# Fitting a minibinder to a helical surface of an ArsR-family regulator

The surface this binder covers is mostly helical, with leucines, valines, alanines and aromatic rings interspersed with charged side chains. It belongs to a bacterial DNA-binding transcriptional regulator of the ArsR family.

Target sequence: MGSAMGSDVLDLTFAALADPTRRAMLARLASGEATVNELAEPFALSQPAISKHLKVLERAGLISRSRAAQTRPCRLEAARLQEVAQWVAPYRALWEDSFDRLDALLQSTQPATTTSTPTPKGKRHVRKP

Starting binder, 70 residues: SPPSFYTLALANFVYLMVKLSREYGVTIPELLEGLGVLADAQEAGMSEEEFARLVRRQIERMEEIARAKA

The binder has three helices. Helix 1 lies against the target's L10, F14 and the stretch from L81 to W95. Helix 2 meets target residues from L17 to A30, plus L76, and helix 3 reaches the target's F99 and D103.

All structures and outcomes here are a model's predictions, unverified by experiment. Each variant is built on the current lead, initially the starting binder, and compared with it.

## R to A at position 53

The predicted affinity with R to A at position 53 about equals that of the current lead. Neither side chain keeps up a contact with the target from this spot on helix 3, which probably explains the indifference. The lead retains R53.

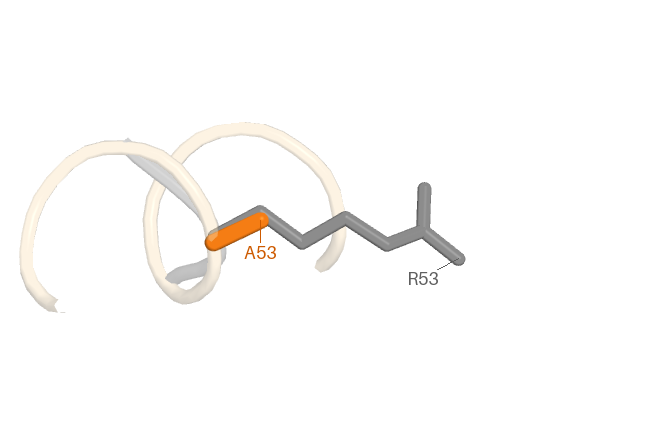
R to A at position 53, with the old side chain gray and the new one orange; target residues, blue in close-ups, are too distant to appear. Throughout, dashed lines are the polar contacts of just the one model drawn; some don't hold up in repeat predictions, and the text doesn't count them.

## A to Y at position 9, Y to S at position 15

With these two helix 1 edits, the binder is predicted to bind less readily, and both are dropped. In the lead, A9 grazes the target's W95, while Y15 covers target A85, V88, A89 and R92. The variant cannot be placed reliably. Losing a broad ring at 15 or adding bulk at 9 could each be responsible.

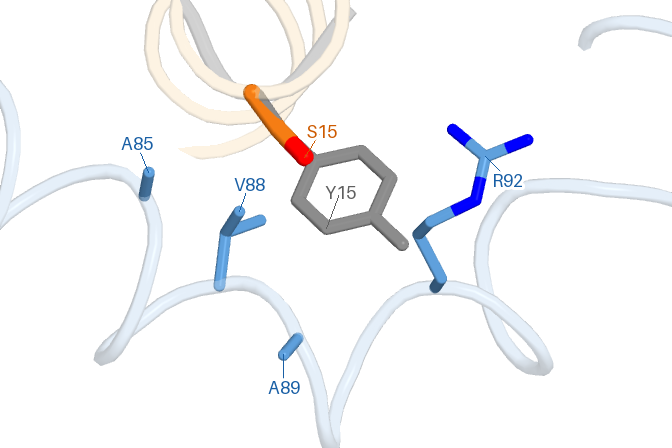
Y to S at position 15, overlaid on the earlier pose beside target A85, V88, A89 and R92.

## D to F at position 40, R to T at position 67

The computed verdict on this pair is an impaired binder, so the lead stands. Binder D40, on helix 2, forms a salt bridge with target R23, whereas R67 on helix 3 has no lasting partner. Phenylalanine cannot replace that charge pairing, a plausible cause, although the variant's pose is uncertain and the edits are not separated.

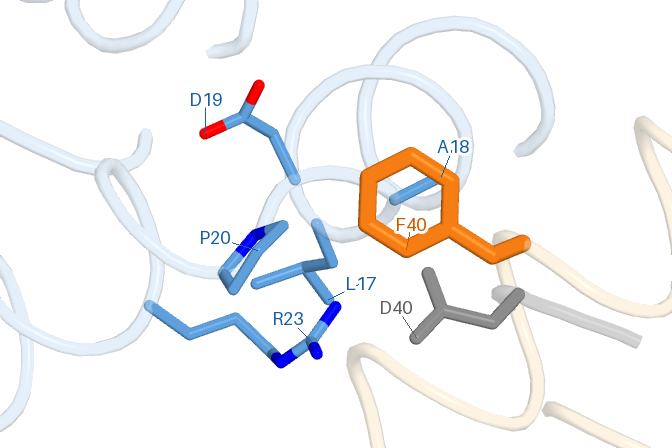
D to F at position 40, overlaid on the earlier pose near target L17, A18 and R23.

## S to R at position 4, A to G at position 11

Taken together, these edits appear to disfavor binding in the model, and neither is kept. Binder S4 is a loop residue with no regular contact, but A11 nestles against target W87 and V88. Glycine removes that methyl group and tends to loosen helices, which may matter here. No dependable pose emerges to check the idea.

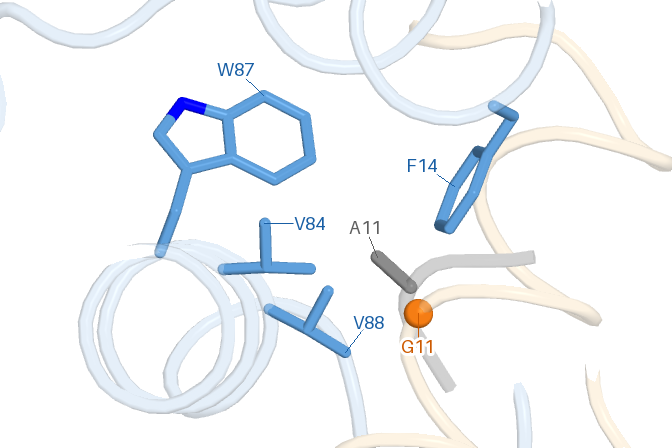
A to G at position 11, among target F14, V84, W87 and V88.

## Q to W at position 42, R to N at position 56

In silico, this variant's affinity declines, leaving the lead unchanged. Binder Q42, on helix 2, does not consistently reach the target, while R56 on helix 3 pairs with target D103. Shorter, neutral asparagine cannot make that salt bridge. With the new pose unresolved, though, the tryptophan also remains a suspect.

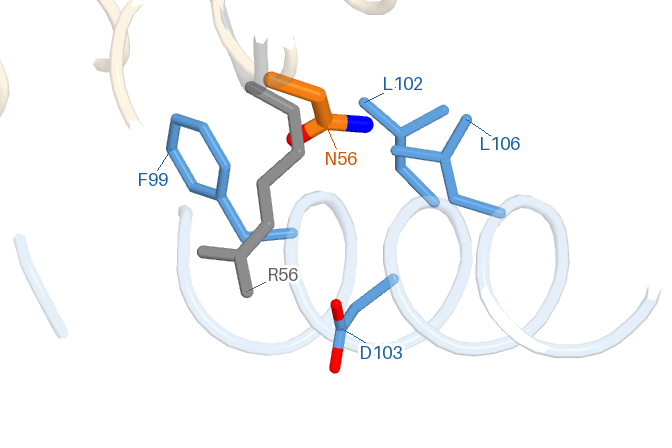
R to N at position 56, overlaid on the earlier pose near target F99, L102, D103 and L106.

## E to Q at position 43, V to Y at position 55

The predicted affinity conferred by this pair far exceeds that of the current lead, and both edits carry forward. On helix 2, E43 only brushes target A18, whereas Q43 settles against it, perhaps because a neutral amide is easier to bury. On helix 3, V55 touches target F99, yet Y55 holds no consistent contact. These small changes do not explain so large a gain, and neither edit can claim it alone.

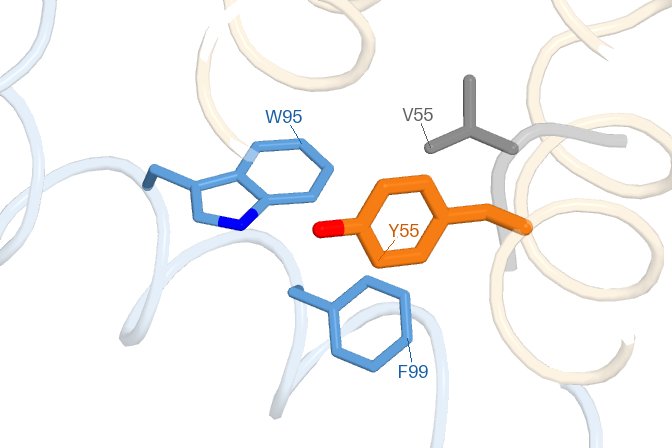
V to Y at position 55, with target W95 and F99.

## P to W at position 3

Given this edit, the binder is expected to bind far less readily, so P3 stays. The loop proline rests against target W87 and Y91, while tryptophan meets target S7 and L10 instead. The pose shifts: binder L8 loses target W87 and Y91, and binder A11 also loses W87. The large ring seems to gain its contacts at the expense of helix 1.

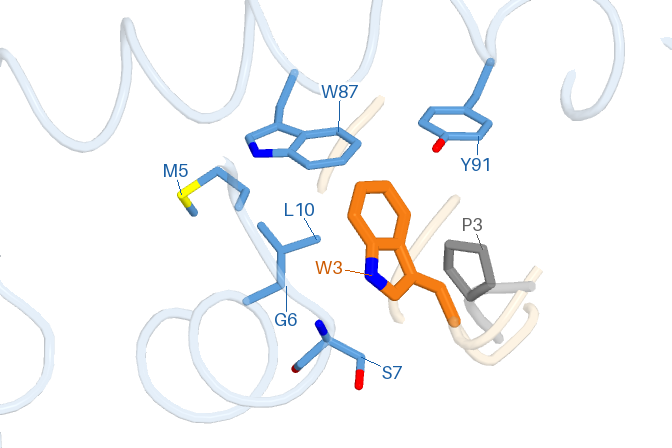
P to W at position 3, with target S7, L10, W87 and Y91.

## N to D at position 12

The model's verdict here is a roughly equivalent binder, and N12 is retained. Its hydrogen bond from helix 1 to target R92 becomes a salt bridge with aspartate. Meanwhile, binder F5 and A52 lose target L102, and binder V18 loses target A85. Those losses may cancel any benefit from the charge pair.

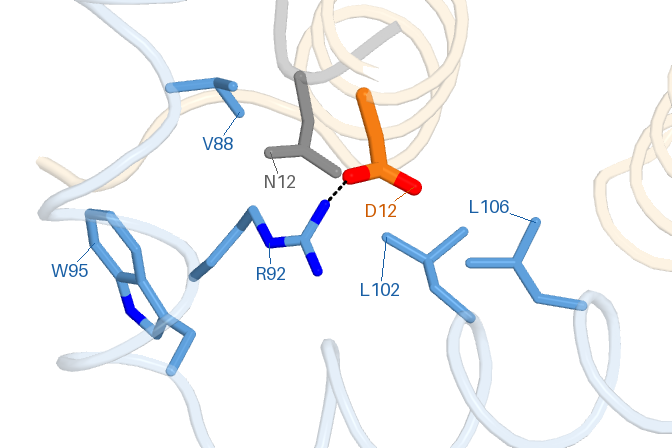
N to D at position 12, with target V88, R92 and W95.

## L to M at position 8, Y to W at position 15

Together, these helix 1 edits are predicted to favor binding, and the variant becomes the current lead. Both positions keep their target partners: W87, Y91 and W95 for position 8, and A85, V88 and R92 for position 15. Elsewhere, binder L32 gains target A27, binder A52 gains target F99, and binder Y55 hydrogen-bonds to target W95. Flexible methionine and the broader ring may seat the whole binder better.

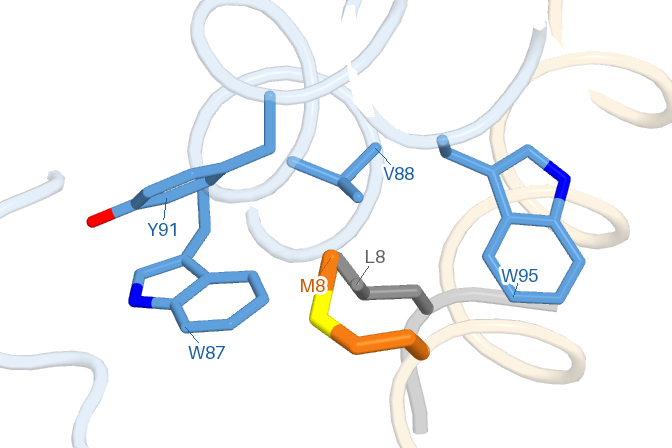
L to M at position 8, among target W87, V88, Y91 and W95.

## A to L at position 11

Computed affinity falls sharply with this edit, which is discarded. Binder A11 fits against target W87 and V88, and with leucine no convincing pose is found. The likely reason is that the helices approach too closely here to admit three more carbons.

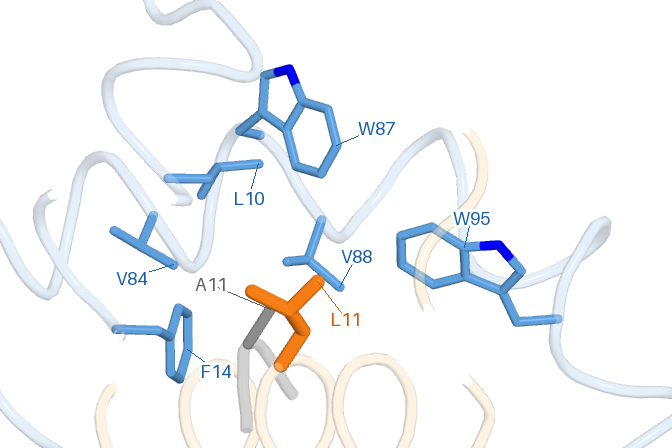
A to L at position 11, with target F14, V84, W87 and V88.

## V to I at position 14, W to Y at position 15

This pair's predicted affinity trails the current lead's by a wide margin, so neither edit stays. Position 14 still touches target F14, L81 and V84, and position 15 still covers target A85, V88 and R92. However, binder T7 loses target L10, and binder E49 loses target L106. Extra bulk beside a smaller ring may disturb the fit, but the local contacts do not explain the drop.

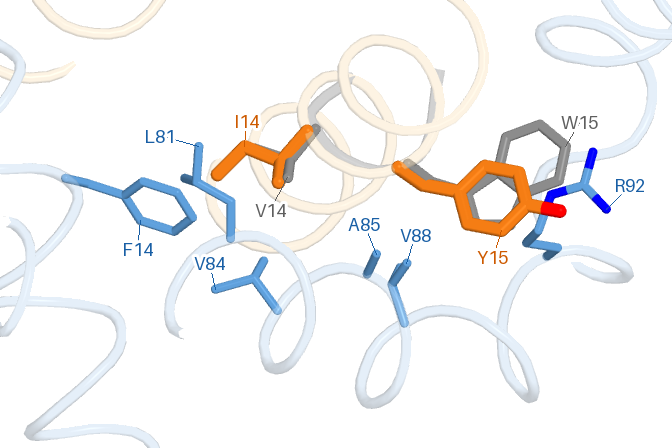
V to I at position 14 and W to Y at position 15, with target F14, L81, V84, A85, V88 and R92.

## W to H at position 15

With histidine here, the binder is predicted to bind much less readily, and W15 remains. H15 keeps target A85, V88 and R92, adds A89 and even hydrogen-bonds to R92. Tryptophan's larger nonpolar face is apparently worth more than these additions.

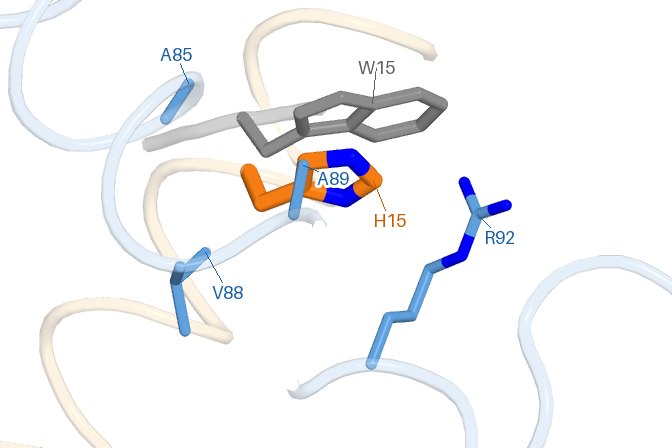
W to H at position 15, beside target A85, V88, A89 and R92.

## A to F at position 11, V to S at position 18

The computed verdict is a badly impaired binder, and the lead holds. No reliable pose is available, but phenylalanine probably crowds target W87 and V88, where A11 fits. Serine also removes the nonpolar bulk that binder V18 sets against target Q82 and A85.

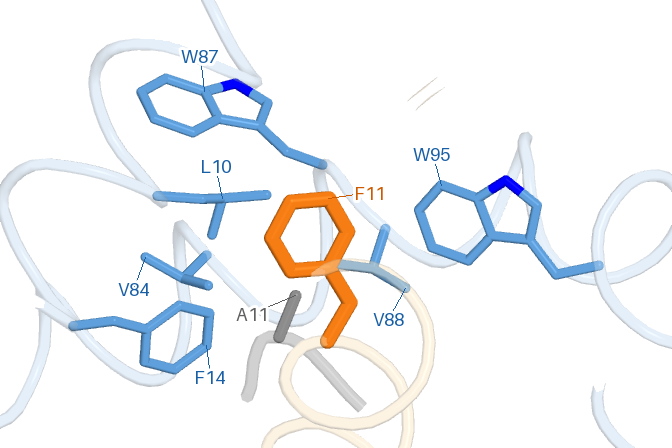
A to F at position 11, with target F14, V84, W87 and V88.

## F to V at position 5, A to Q at position 9

In combination, these helix 1 edits appear to strongly disfavor modelled binding and are left behind. Both positions still touch target W95, but valine lacks F5's reach to target L102. Binder W15 and L16 gain target F99, and binder Y24 gains target L106, while binder E49 and A52 lose their hold on target F99, L102 and L106. The rearrangement looks like a poor trade.

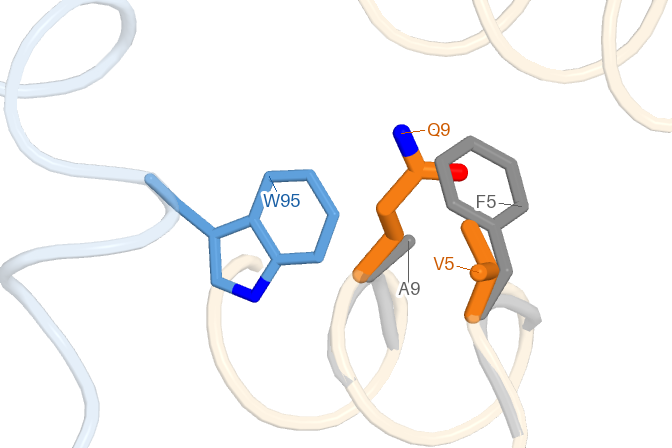
F to V at position 5 and A to Q at position 9, beside target W95.

## A to S at position 52

In silico, affinity declines with this edit, so A52 stays. The helix 3 alanine lies against target F99 and L102, whereas serine keeps no stable contact. The pose moves, separating binder F5 from target L102, and binder E49 and R53 from target L106. A hydroxyl probably suits this greasy patch poorly.

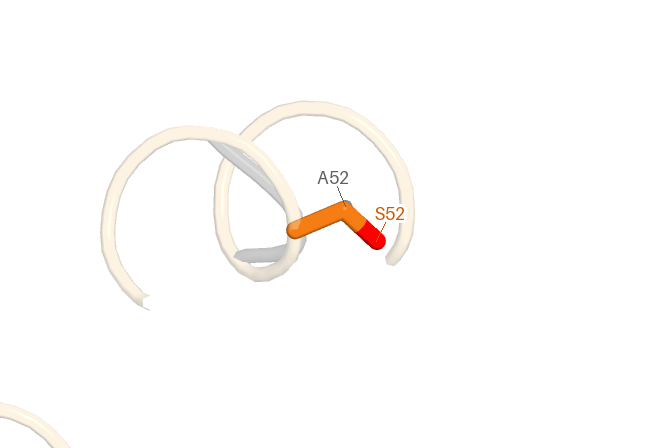
A to S at position 52, with no target residue near enough to draw.

## L to F at position 32, D to L at position 40

Predicted affinity with these helix 2 edits falls far short of the current lead's, and neither is adopted. Binder L32 fits against target L26 and A27, where a rigid ring may be awkward. Leucine at 40 gives up the salt bridge to target R23. Either could matter, since the variant's placement is uncertain.

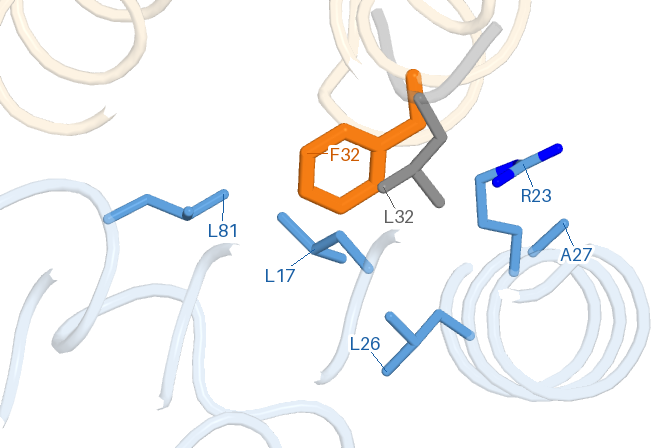
L to F at position 32, overlaid on the earlier pose near target R23, L26 and A27.

## A to I at position 11, L to E at position 32

Carrying this pair, the binder is expected to bind far less readily, and the lead is unchanged. Isoleucine brings a branched side chain to the tight spot by target W87 and V88, while glutamate brings charge to nonpolar target L26 and A27. Both are plausible liabilities, with no trustworthy pose to distinguish them.

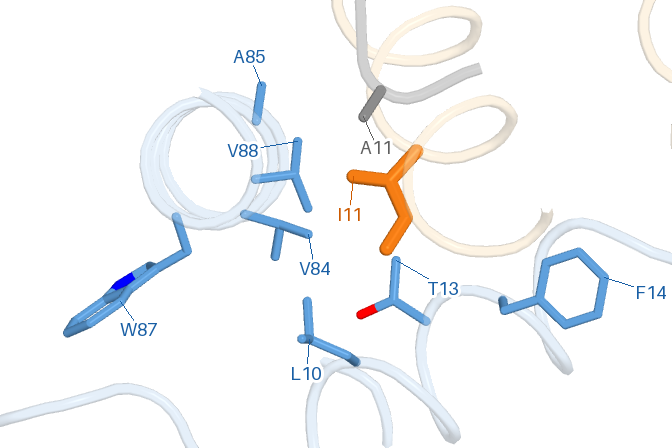
A to I at position 11, with target F14, V84, W87 and V88.

## M to W at position 17

The model's verdict is an improved binder, which becomes the current lead. On helix 1, M17 only skims target L81, while W17 rests against it. Binder M8, I28 and P29 gain target V88, L81 and A30 respectively, though binder V14 loses target F14. The broad ring probably fills spare room around the target's leucine.

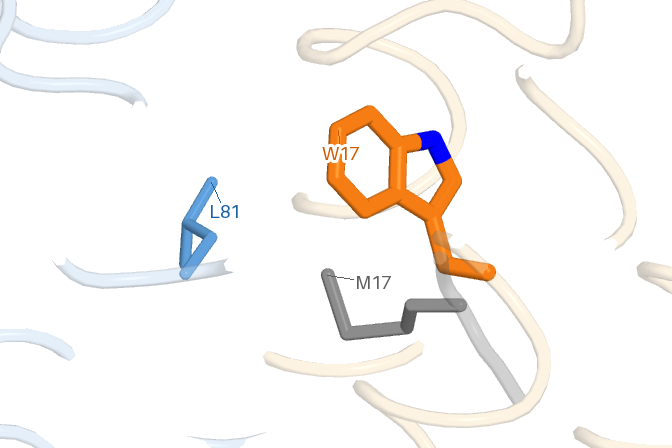
M to W at position 17, beside target L81.

## What this target wants from a binder

The best design overall carries M8, W15, W17, Q43 and Y55, and its predicted binding ranks far above the starting binder's, with a confidently modelled interface.

Final sequence: SPPSFYTMALANFVWLWVKLSREYGVTIPELLEGLGVLADAQQAGMSEEEFARLYRRQIERMEEIARAKA

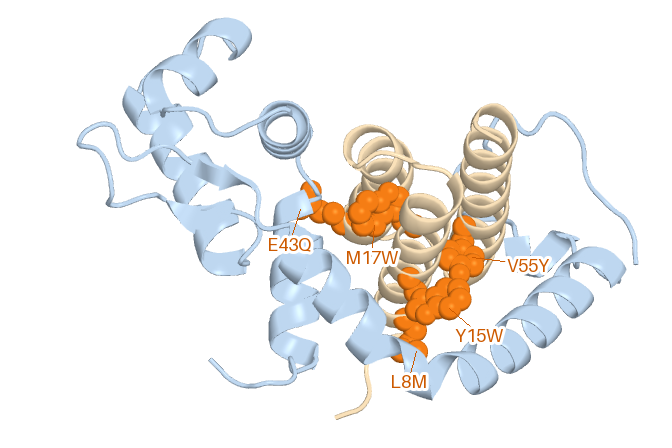
The final complex, with the target pale blue, the binder pale orange and side chains that differ from the start as orange spheres.

The predictions favor a largely nonpolar face on helix 1, with size matched to each site. That means tryptophan at 15 over target A85, V88 and R92, tryptophan at 17 against target L81, and a small alanine at 11 facing target W87 and V88. Binder P3, F5 and M8 cover the target's aromatic W87, Y91 and W95.

On the other helices, the favored design sets L32 against target L26 and A27, and A52 against target L102. It keeps salt bridges from binder D40 to target R23 and from binder R56 to target D103, and includes Q43 and Y55 as a pair. Apart from A52, support for these residues comes from combined edits.

The predictions argue against bulk at 11, tryptophan at 3, a smaller side chain at 15 and serine at 52. They also caution against trading a close nonpolar fit for an extra polar contact.